The target is a YopX family protein from Paenibacillus.

Target sequence: MRDIKLRAWYKPLGIMVPPDKVTFINFDTKVIGVFMDMDGKGYHVLRLSDFRLMQYTNYYGLEFFDDDLIAVACDCDSEYGCNHGEEIYKVVWDKSMAGYRLKKGDRTVNLDEFGEENMRVVGNIHDNPELLQPQEGNKK

Starting minibinder sequence: NEELLEALLEITLELFQEAASENPTYKEIKEALDTVKEDIVVYVEEKIEQHPGPLSEEEEEKLRQQVVDIFKESAKPIKKYYKEQQ

Structure prediction before any mutation:
Amino acid sequence: MRDIKLRAWYKPLGIMVPPDKVTFINFDTKVIGVFMDMDGKGYHVLRLSDFRLMQYTNYYGLEFFDDDLIAVACDCDSEYGCNHGEEIYKVVWDKSMAGYRLKKGDRTVNLDEFGEENMRVVGNIHDNPELLQPQEGNKK
Amino acid sequence: NEELLEALLEITLELFQEAASENPTYKEIKEALDTVKEDIVVYVEEKIEQHPGPLSEEEEEKLRQQVVDIFKESAKPIKKYYKEQQ
């Protein structure tokens, strides 16, 4: 049985709420309950529209959420070796395919384009926006 | 009446925010939530009275029940969380 988990990003202050701190979501009233540190207070009942909800999934043992960043290792079997580094893709939901895909720039590919053994979650776009910057994150 | 319900929801969320605290005990959270409930009742009656057109008794009771349900739905998981922490 697949786990059903949601994490929530509070857009006004940039706070990530893990799944165990999301207490309820009511899609009819568009209200969400969360535990997060804000204004010296712990619990909050807020508008759902102020949050980005991210669904959990498990792809052959690789666990991730919407908006996660996945590093994909080179799978080159060149006789002379390979000097390619890891490439980082964003996890996105593709409505036209009803499934998760990986996006880098204008390129979007299916998860089965790579072996799951060559993929690892390295962060997400909300907590780790620096991972989307080309090469500058590698300086020093 | 959807306009009135939206106004009551906004007030309800503000009351929850005013009552929020960082590390309440279970007793403290129950008391804070009881205060939210009492204040919601006051605001519901004020908004019904201020409504520019007359509301039938059935419309008024439906609004009261909708707000009570929003409160209960919100308060239940909060109380559960803090009960499990003690």

All structures and effects on binding described here come from a structure prediction model, not from laboratory measurement.

The first candidate carries Q17M, replacing a polar amide in the binder's first helix with a flexible hydrophobic side chain. The starting design, which is the incumbent until something beats it, has no reliable placement on the target, so Gln17 has no assignable partners. The modelled interaction gets weaker. The placement of Met17 is equally uncertain, leaving no contacts to explain the result.

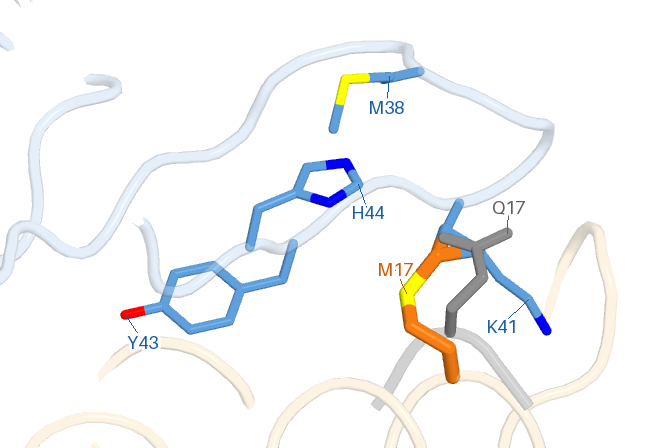
Q17M near target Met38, Lys41, Tyr43 and His44, with the old binder overlaid on the new pose, the old side chain gray, the new one orange and target residues blue. The close-ups each come from a single predicted structure, whose polar contacts are dashed; some don't hold up in repeat predictions, and the text doesn't count them.

E10V removes a negative charge from the same helix, where Glu10 has no defined partner. The swap is computed to be unfavorable, and the binding arrangement stays unresolved. Valine's branched side chain generally suits helices poorly, which may contribute.

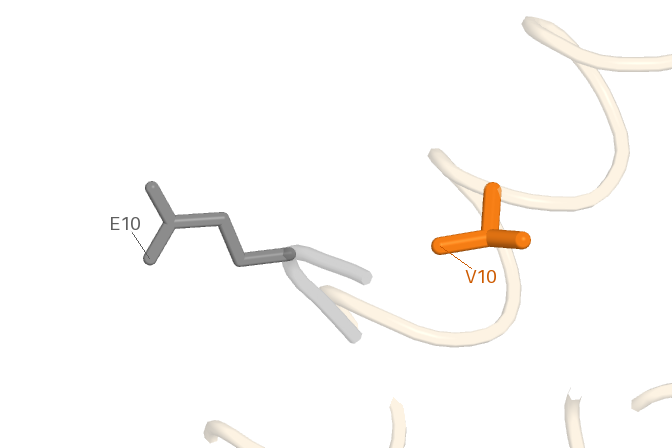
E10V, with the old binder overlaid on the new pose and no target residue near enough to draw.

E10W puts a large aromatic side chain in place of that same glutamate. This is expected to reduce affinity, and no trustworthy contacts emerge. Two very different hydrophobic replacements have now lost ground, suggesting that the acid itself may be useful.

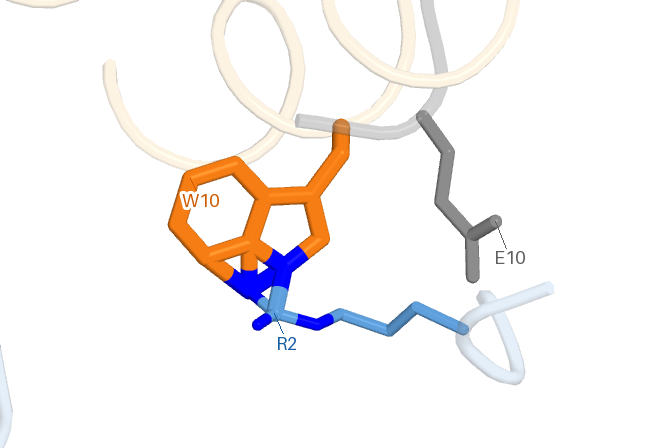
E10W near target Arg2, with the old binder overlaid on the new pose.

With Q17F, the binder's unplaced Gln17 becomes aromatic. The modelled interaction weakens, again without a settled docking. Neither methionine nor phenylalanine helps, so hydrophobic bulk here seems insufficient to anchor the binder.

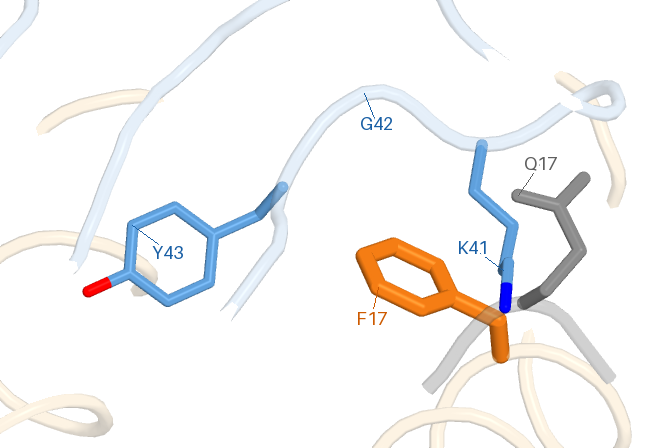
Q17F near target Lys41, Gly42 and Tyr43, with the old binder overlaid on the new pose.

L13E introduces a charge at Leu13, another first-helix residue whose partners are undetermined. The change is computed to be unfavorable. Glu13 cannot be placed with confidence either, so the loss of a useful hydrophobic surface is only a possible explanation.

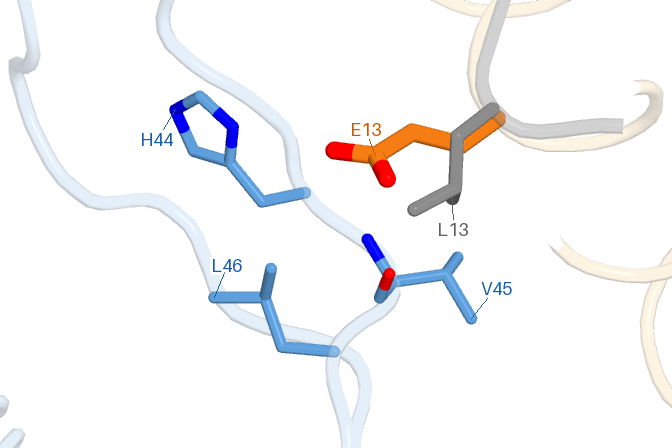
L13E near target His44, Val45 and Leu46, with the old binder overlaid on the new pose.

In a binder loop, E22D shortens Glu22, which has no established contacts, while keeping its charge. Predicted affinity falls. The complex remains too uncertain to show why such a conservative swap matters.

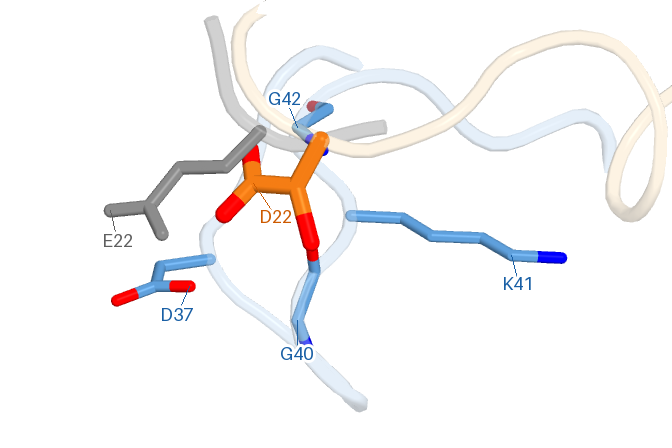
E22D with target Asp37, Gly40, Lys41 and Gly42.

E6A/E22W removes two binder acids, one in the first helix and one in the loop, neither with a known partner. Together the swaps are expected to reduce affinity. No dependable geometry results, and the cost cannot be assigned to either one.

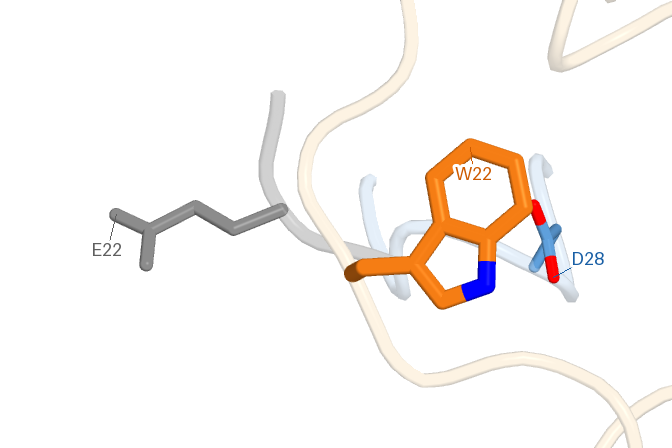
E22W near target Asp28, with the old binder overlaid on the new pose.

I29T makes a residue in the binder's second helix smaller and more polar; what Ile29 touches on the target is unknown. The modelled interaction gets weaker, with no reliable contacts to explain it. The starting design is still the incumbent.

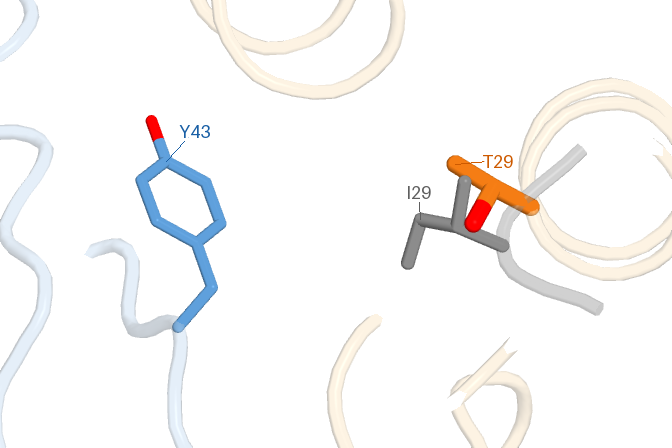
I29T with target Tyr43.

E6D/L9V trims one carbon from each of two first-helix residues, Glu6 and Leu9, both without defined partners. The modelled interaction becomes much stronger, and this candidate takes over as the incumbent. The binder now has a credible position against the target's strands. Its Asp6 forms a salt bridge, a pairing of opposite charges, with target Arg47, while its Val9 just grazes target Thr29, Val31 and Arg47. The shorter side chains may let the helix settle where the acid can meet the arginine. Because the swaps arrive together, neither earns the credit alone, and both are carried forward.

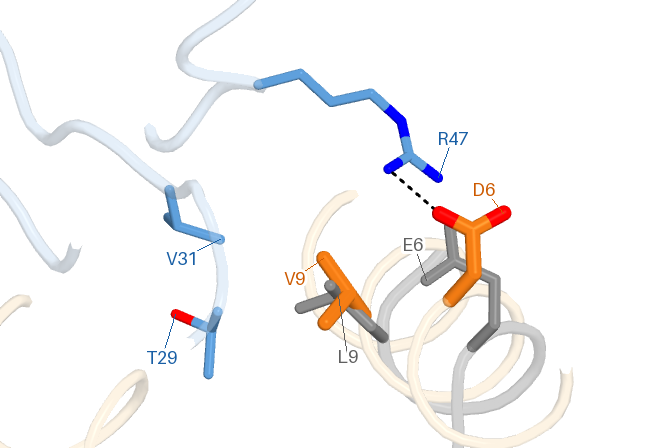
E6D/L9V with target Thr29, Val31 and Arg47.

E10A cuts back the binder's Glu10, which in the new incumbent also forms a salt bridge with target Arg47. The swap is computed to be strongly unfavorable, and the binder loses its well-defined placement. Alanine is comfortable in helices, so the missing charge pair is a likelier cause than a disturbed fold. That reading also fits the earlier losses with valine and tryptophan.

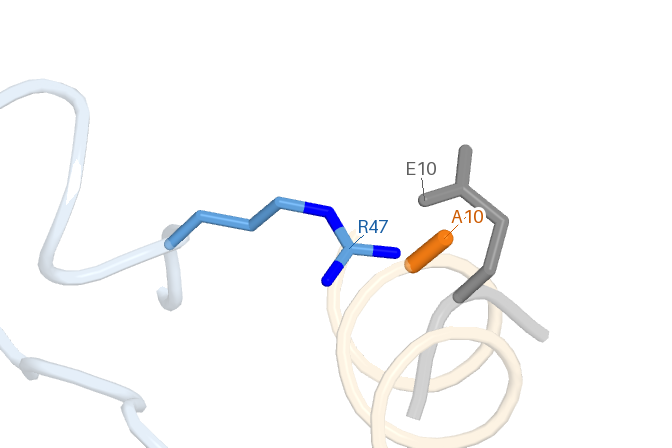
E10A beside target Arg47, with the variant overlaid on the earlier design's pose.

Q17E/P77Q alters two binder helices. In the first, Gln17 makes a backbone hydrogen bond with target Lys41; in the third, Pro77 rests against target Thr23. The pair is expected to reduce affinity greatly. Locally the new contacts look attractive: Glu17 forms a salt bridge with Lys41, and Gln77 touches target Thr23 and Tyr43. Elsewhere, however, binder Ala20 loses contact with Lys41, and binder Gln66 loses both its hydrogen bond and its packing with target Asp28. Those losses may outweigh the gains, though either swap could be responsible. A new salt bridge has to be judged alongside the rest of the interface.

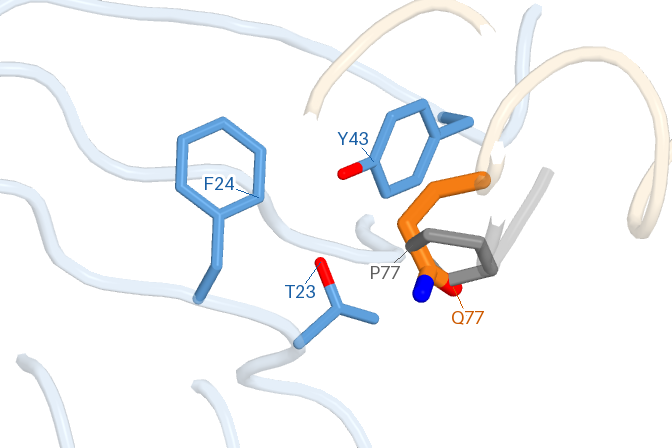
P77Q with target Thr23, Phe24 and Tyr43.

F16L/E73V replaces binder Phe16, which leans on target Val45, and binder Glu73, which lies against target Phe24 and Asn26 and hydrogen-bonds to the latter. The modelled interaction weakens sharply, and the docking becomes uncertain. Valine's side chain cannot make that hydrogen bond, and leucine offers less surface than phenylalanine. Either deficit, or both, could account for the result.

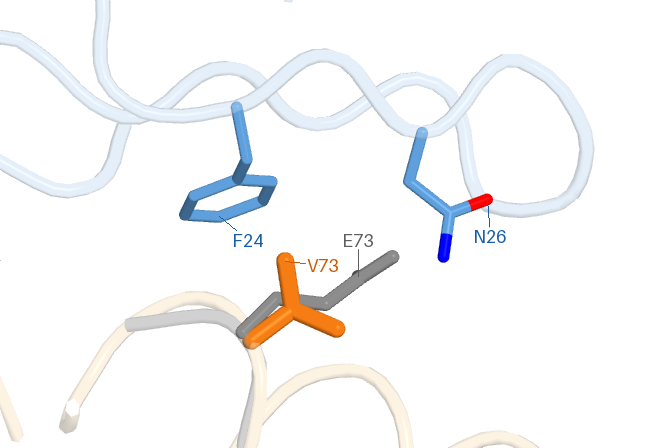
E73V beside target Phe24 and Asn26, with the variant overlaid on the earlier design's pose.

E10D shortens the binder glutamate that pairs with target Arg47. Predicted affinity is essentially unchanged, and the incumbent keeps Glu10. Asp10 still makes the salt bridge. Set beside the alanine result, this suggests that the negative charge matters more here than the exact reach of the side chain.

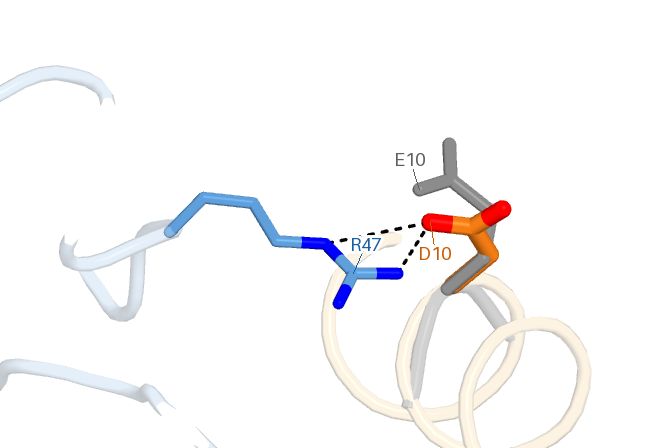
E10D with target Arg47.

A20M lengthens Ala20, a first-helix binder residue in contact with target Lys41. The swap is expected to enhance affinity, and it joins E6D/L9V in the incumbent. Met20 keeps the Lys41 contact and also reaches target Tyr43. Meanwhile, binder Tyr81 comes to lie against target Gly42 and Tyr43 and hydrogen-bonds to the Gly42 backbone. There are costs: binder Leu13 parts from target Val31 and Arg47, and binder Gln17 loses its backbone hydrogen bond with Lys41. Flexible, nonpolar methionine suits both an aromatic ring and the hydrocarbon stem of a lysine, so it plausibly helps the first and third helices close around this patch.

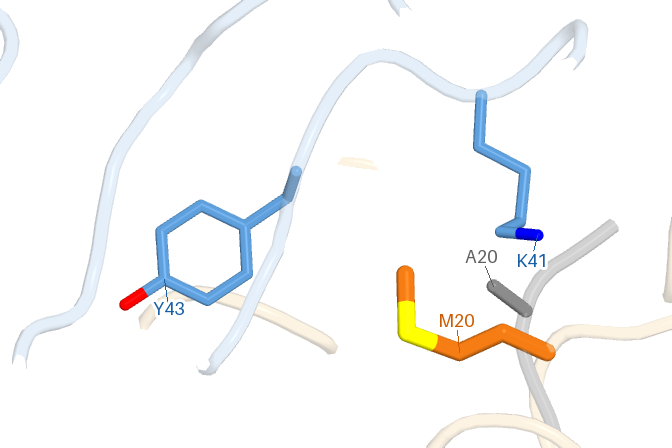
A20M with target Lys41 and Tyr43.

Q66L/Y81W changes two residues in the binder's third helix. Gln66 sits against target Asp28 and Thr29 and hydrogen-bonds to Asp28, while Tyr81 touches target Phe35 in addition to its contacts with Gly42 and Tyr43. The combination is computed to be highly unfavorable. Leu66 retains only Thr29, Trp81 retains only Phe35, and the binder shifts. Its Thr35 now meets target Lys41 and Tyr43, and its Val36 meets Tyr43, but its Asp6 lets go of target Arg47 and its Leu13 leaves target Val45. Losing two hydrogen bonds that help position the helix may be what permits the shift.

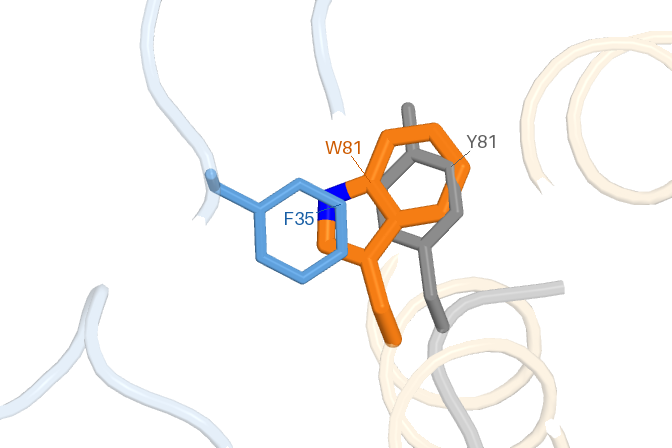
Y81W beside target Phe35, with the old binder overlaid on the new pose.

The next candidate carries Q66L alone, replacing the glutamine that engages target Asp28 and Thr29 while leaving binder Tyr81 in place. The modelled interaction gets much weaker. Leu66 touches only Thr29, and binder Ile70 loses its contact with target Val31. This swap is therefore costly by itself, probably because leucine, although similar in size to glutamine, has no side-chain hydrogen-bond donor to offer the aspartate. It also means the preceding loss cannot simply be blamed on tryptophan.

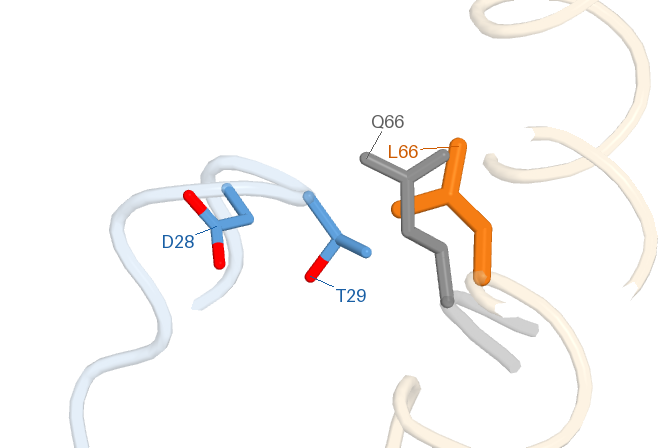
Q66L with target Asp28 and Thr29.

L5F/L13F enlarges two leucines in the binder's first helix. Leu5 only brushes target Asp28 and Thr29, whereas Leu13 nestles against target Val45 and Leu46. A large drop in affinity is predicted, and the binder can no longer be placed reliably. Rigid rings may crowd a helix face that needs to lie close to the target, but the effects of the two swaps cannot be separated.

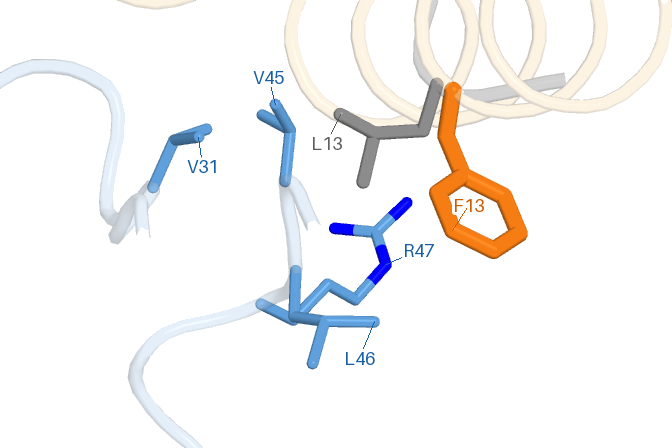
L13F beside target Val31, Val45, Leu46 and Arg47, with the variant overlaid on the earlier design's pose.

Q66L/S74A replaces binder Gln66, the partner of target Asp28 and Thr29, and removes the hydroxyl from binder Ser74, which touches target Val45. The result is computed to be strongly unfavorable. Leu66 again keeps only Thr29, while Ala74 contacts target Phe24 as well as Val45. Binder Gln17 regains its backbone hydrogen bond with target Lys41, but binder Met20 leaves target Tyr43, and binder Tyr81 loses its packing and hydrogen bond with target Gly42. Since Q66L alone causes a large predicted loss, all that can be said of S74A is that it does not rescue it.

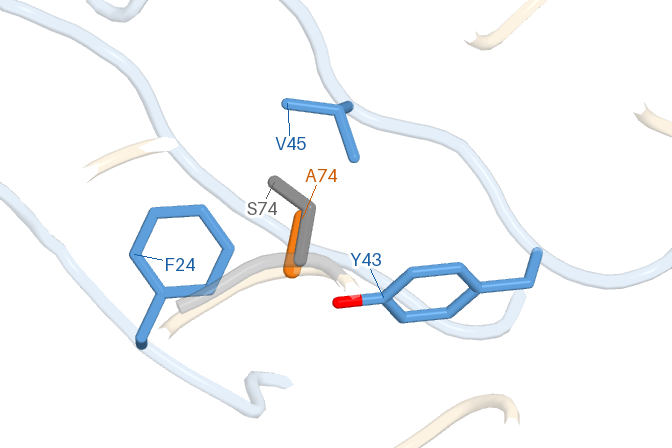
S74A with target Phe24, Tyr43 and Val45.

The best design overall is the incumbent carrying E6D/L9V/A20M. Its interface is confidently predicted, and its modelled interaction is much stronger than that of the starting design.

Final sequence: NEELLDALVEITLELFQEAMSENPTYKEIKEALDTVKEDIVVYVEEKIEQHPGPLSEEEEEKLRQQVVDIFKESAKPIKKYYKEQQ

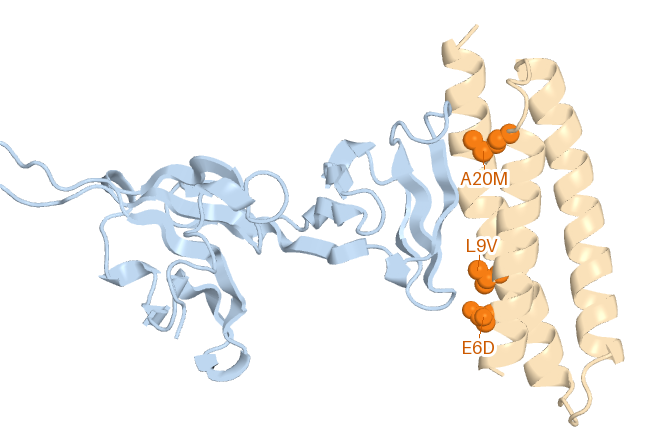
The whole final complex, with the target pale blue, the binder pale orange and the side chains changed by E6D/L9V/A20M as orange spheres.

The predictions favor a binder that lays its first and third helices across the target's strands and neighboring loops. On the first helix, they favor acids facing target Arg47. Asp6 supplies a salt bridge and a backbone hydrogen bond. Position 10 does about equally well with glutamate or aspartate, although its salt bridge, seen before A20M, is not among the final design's main contacts. Modest aliphatic side chains follow, with Val9 against target Val31 and Arg47, and Leu13 against target Val45 and Leu46. At position 20, a longer, flexible methionine is preferred to alanine and spans target Lys41 and Tyr43.

On the third helix, the favored design has three side chains that combine packing with hydrogen bonding: Gln66 to target Asp28, Glu73 to target Asn26, and Tyr81 to the backbone of target Gly42. Among them, binder Ile70 covers target Thr29 and Val31, the small Ser74 meets target Val45, and Pro77 and Ile78 both rest against target Tyr43.

The clearest things to avoid are removing the charge at binder position 10 and replacing Gln66 with leucine. Aromatic bulk at positions 5 and 13, F16L/E73V and Q17E/P77Q are also disfavored, though only as pairs. Overall, the predictions favor adding nonpolar contact around target Tyr43 while preserving the polar partners of target Arg47 and Asp28.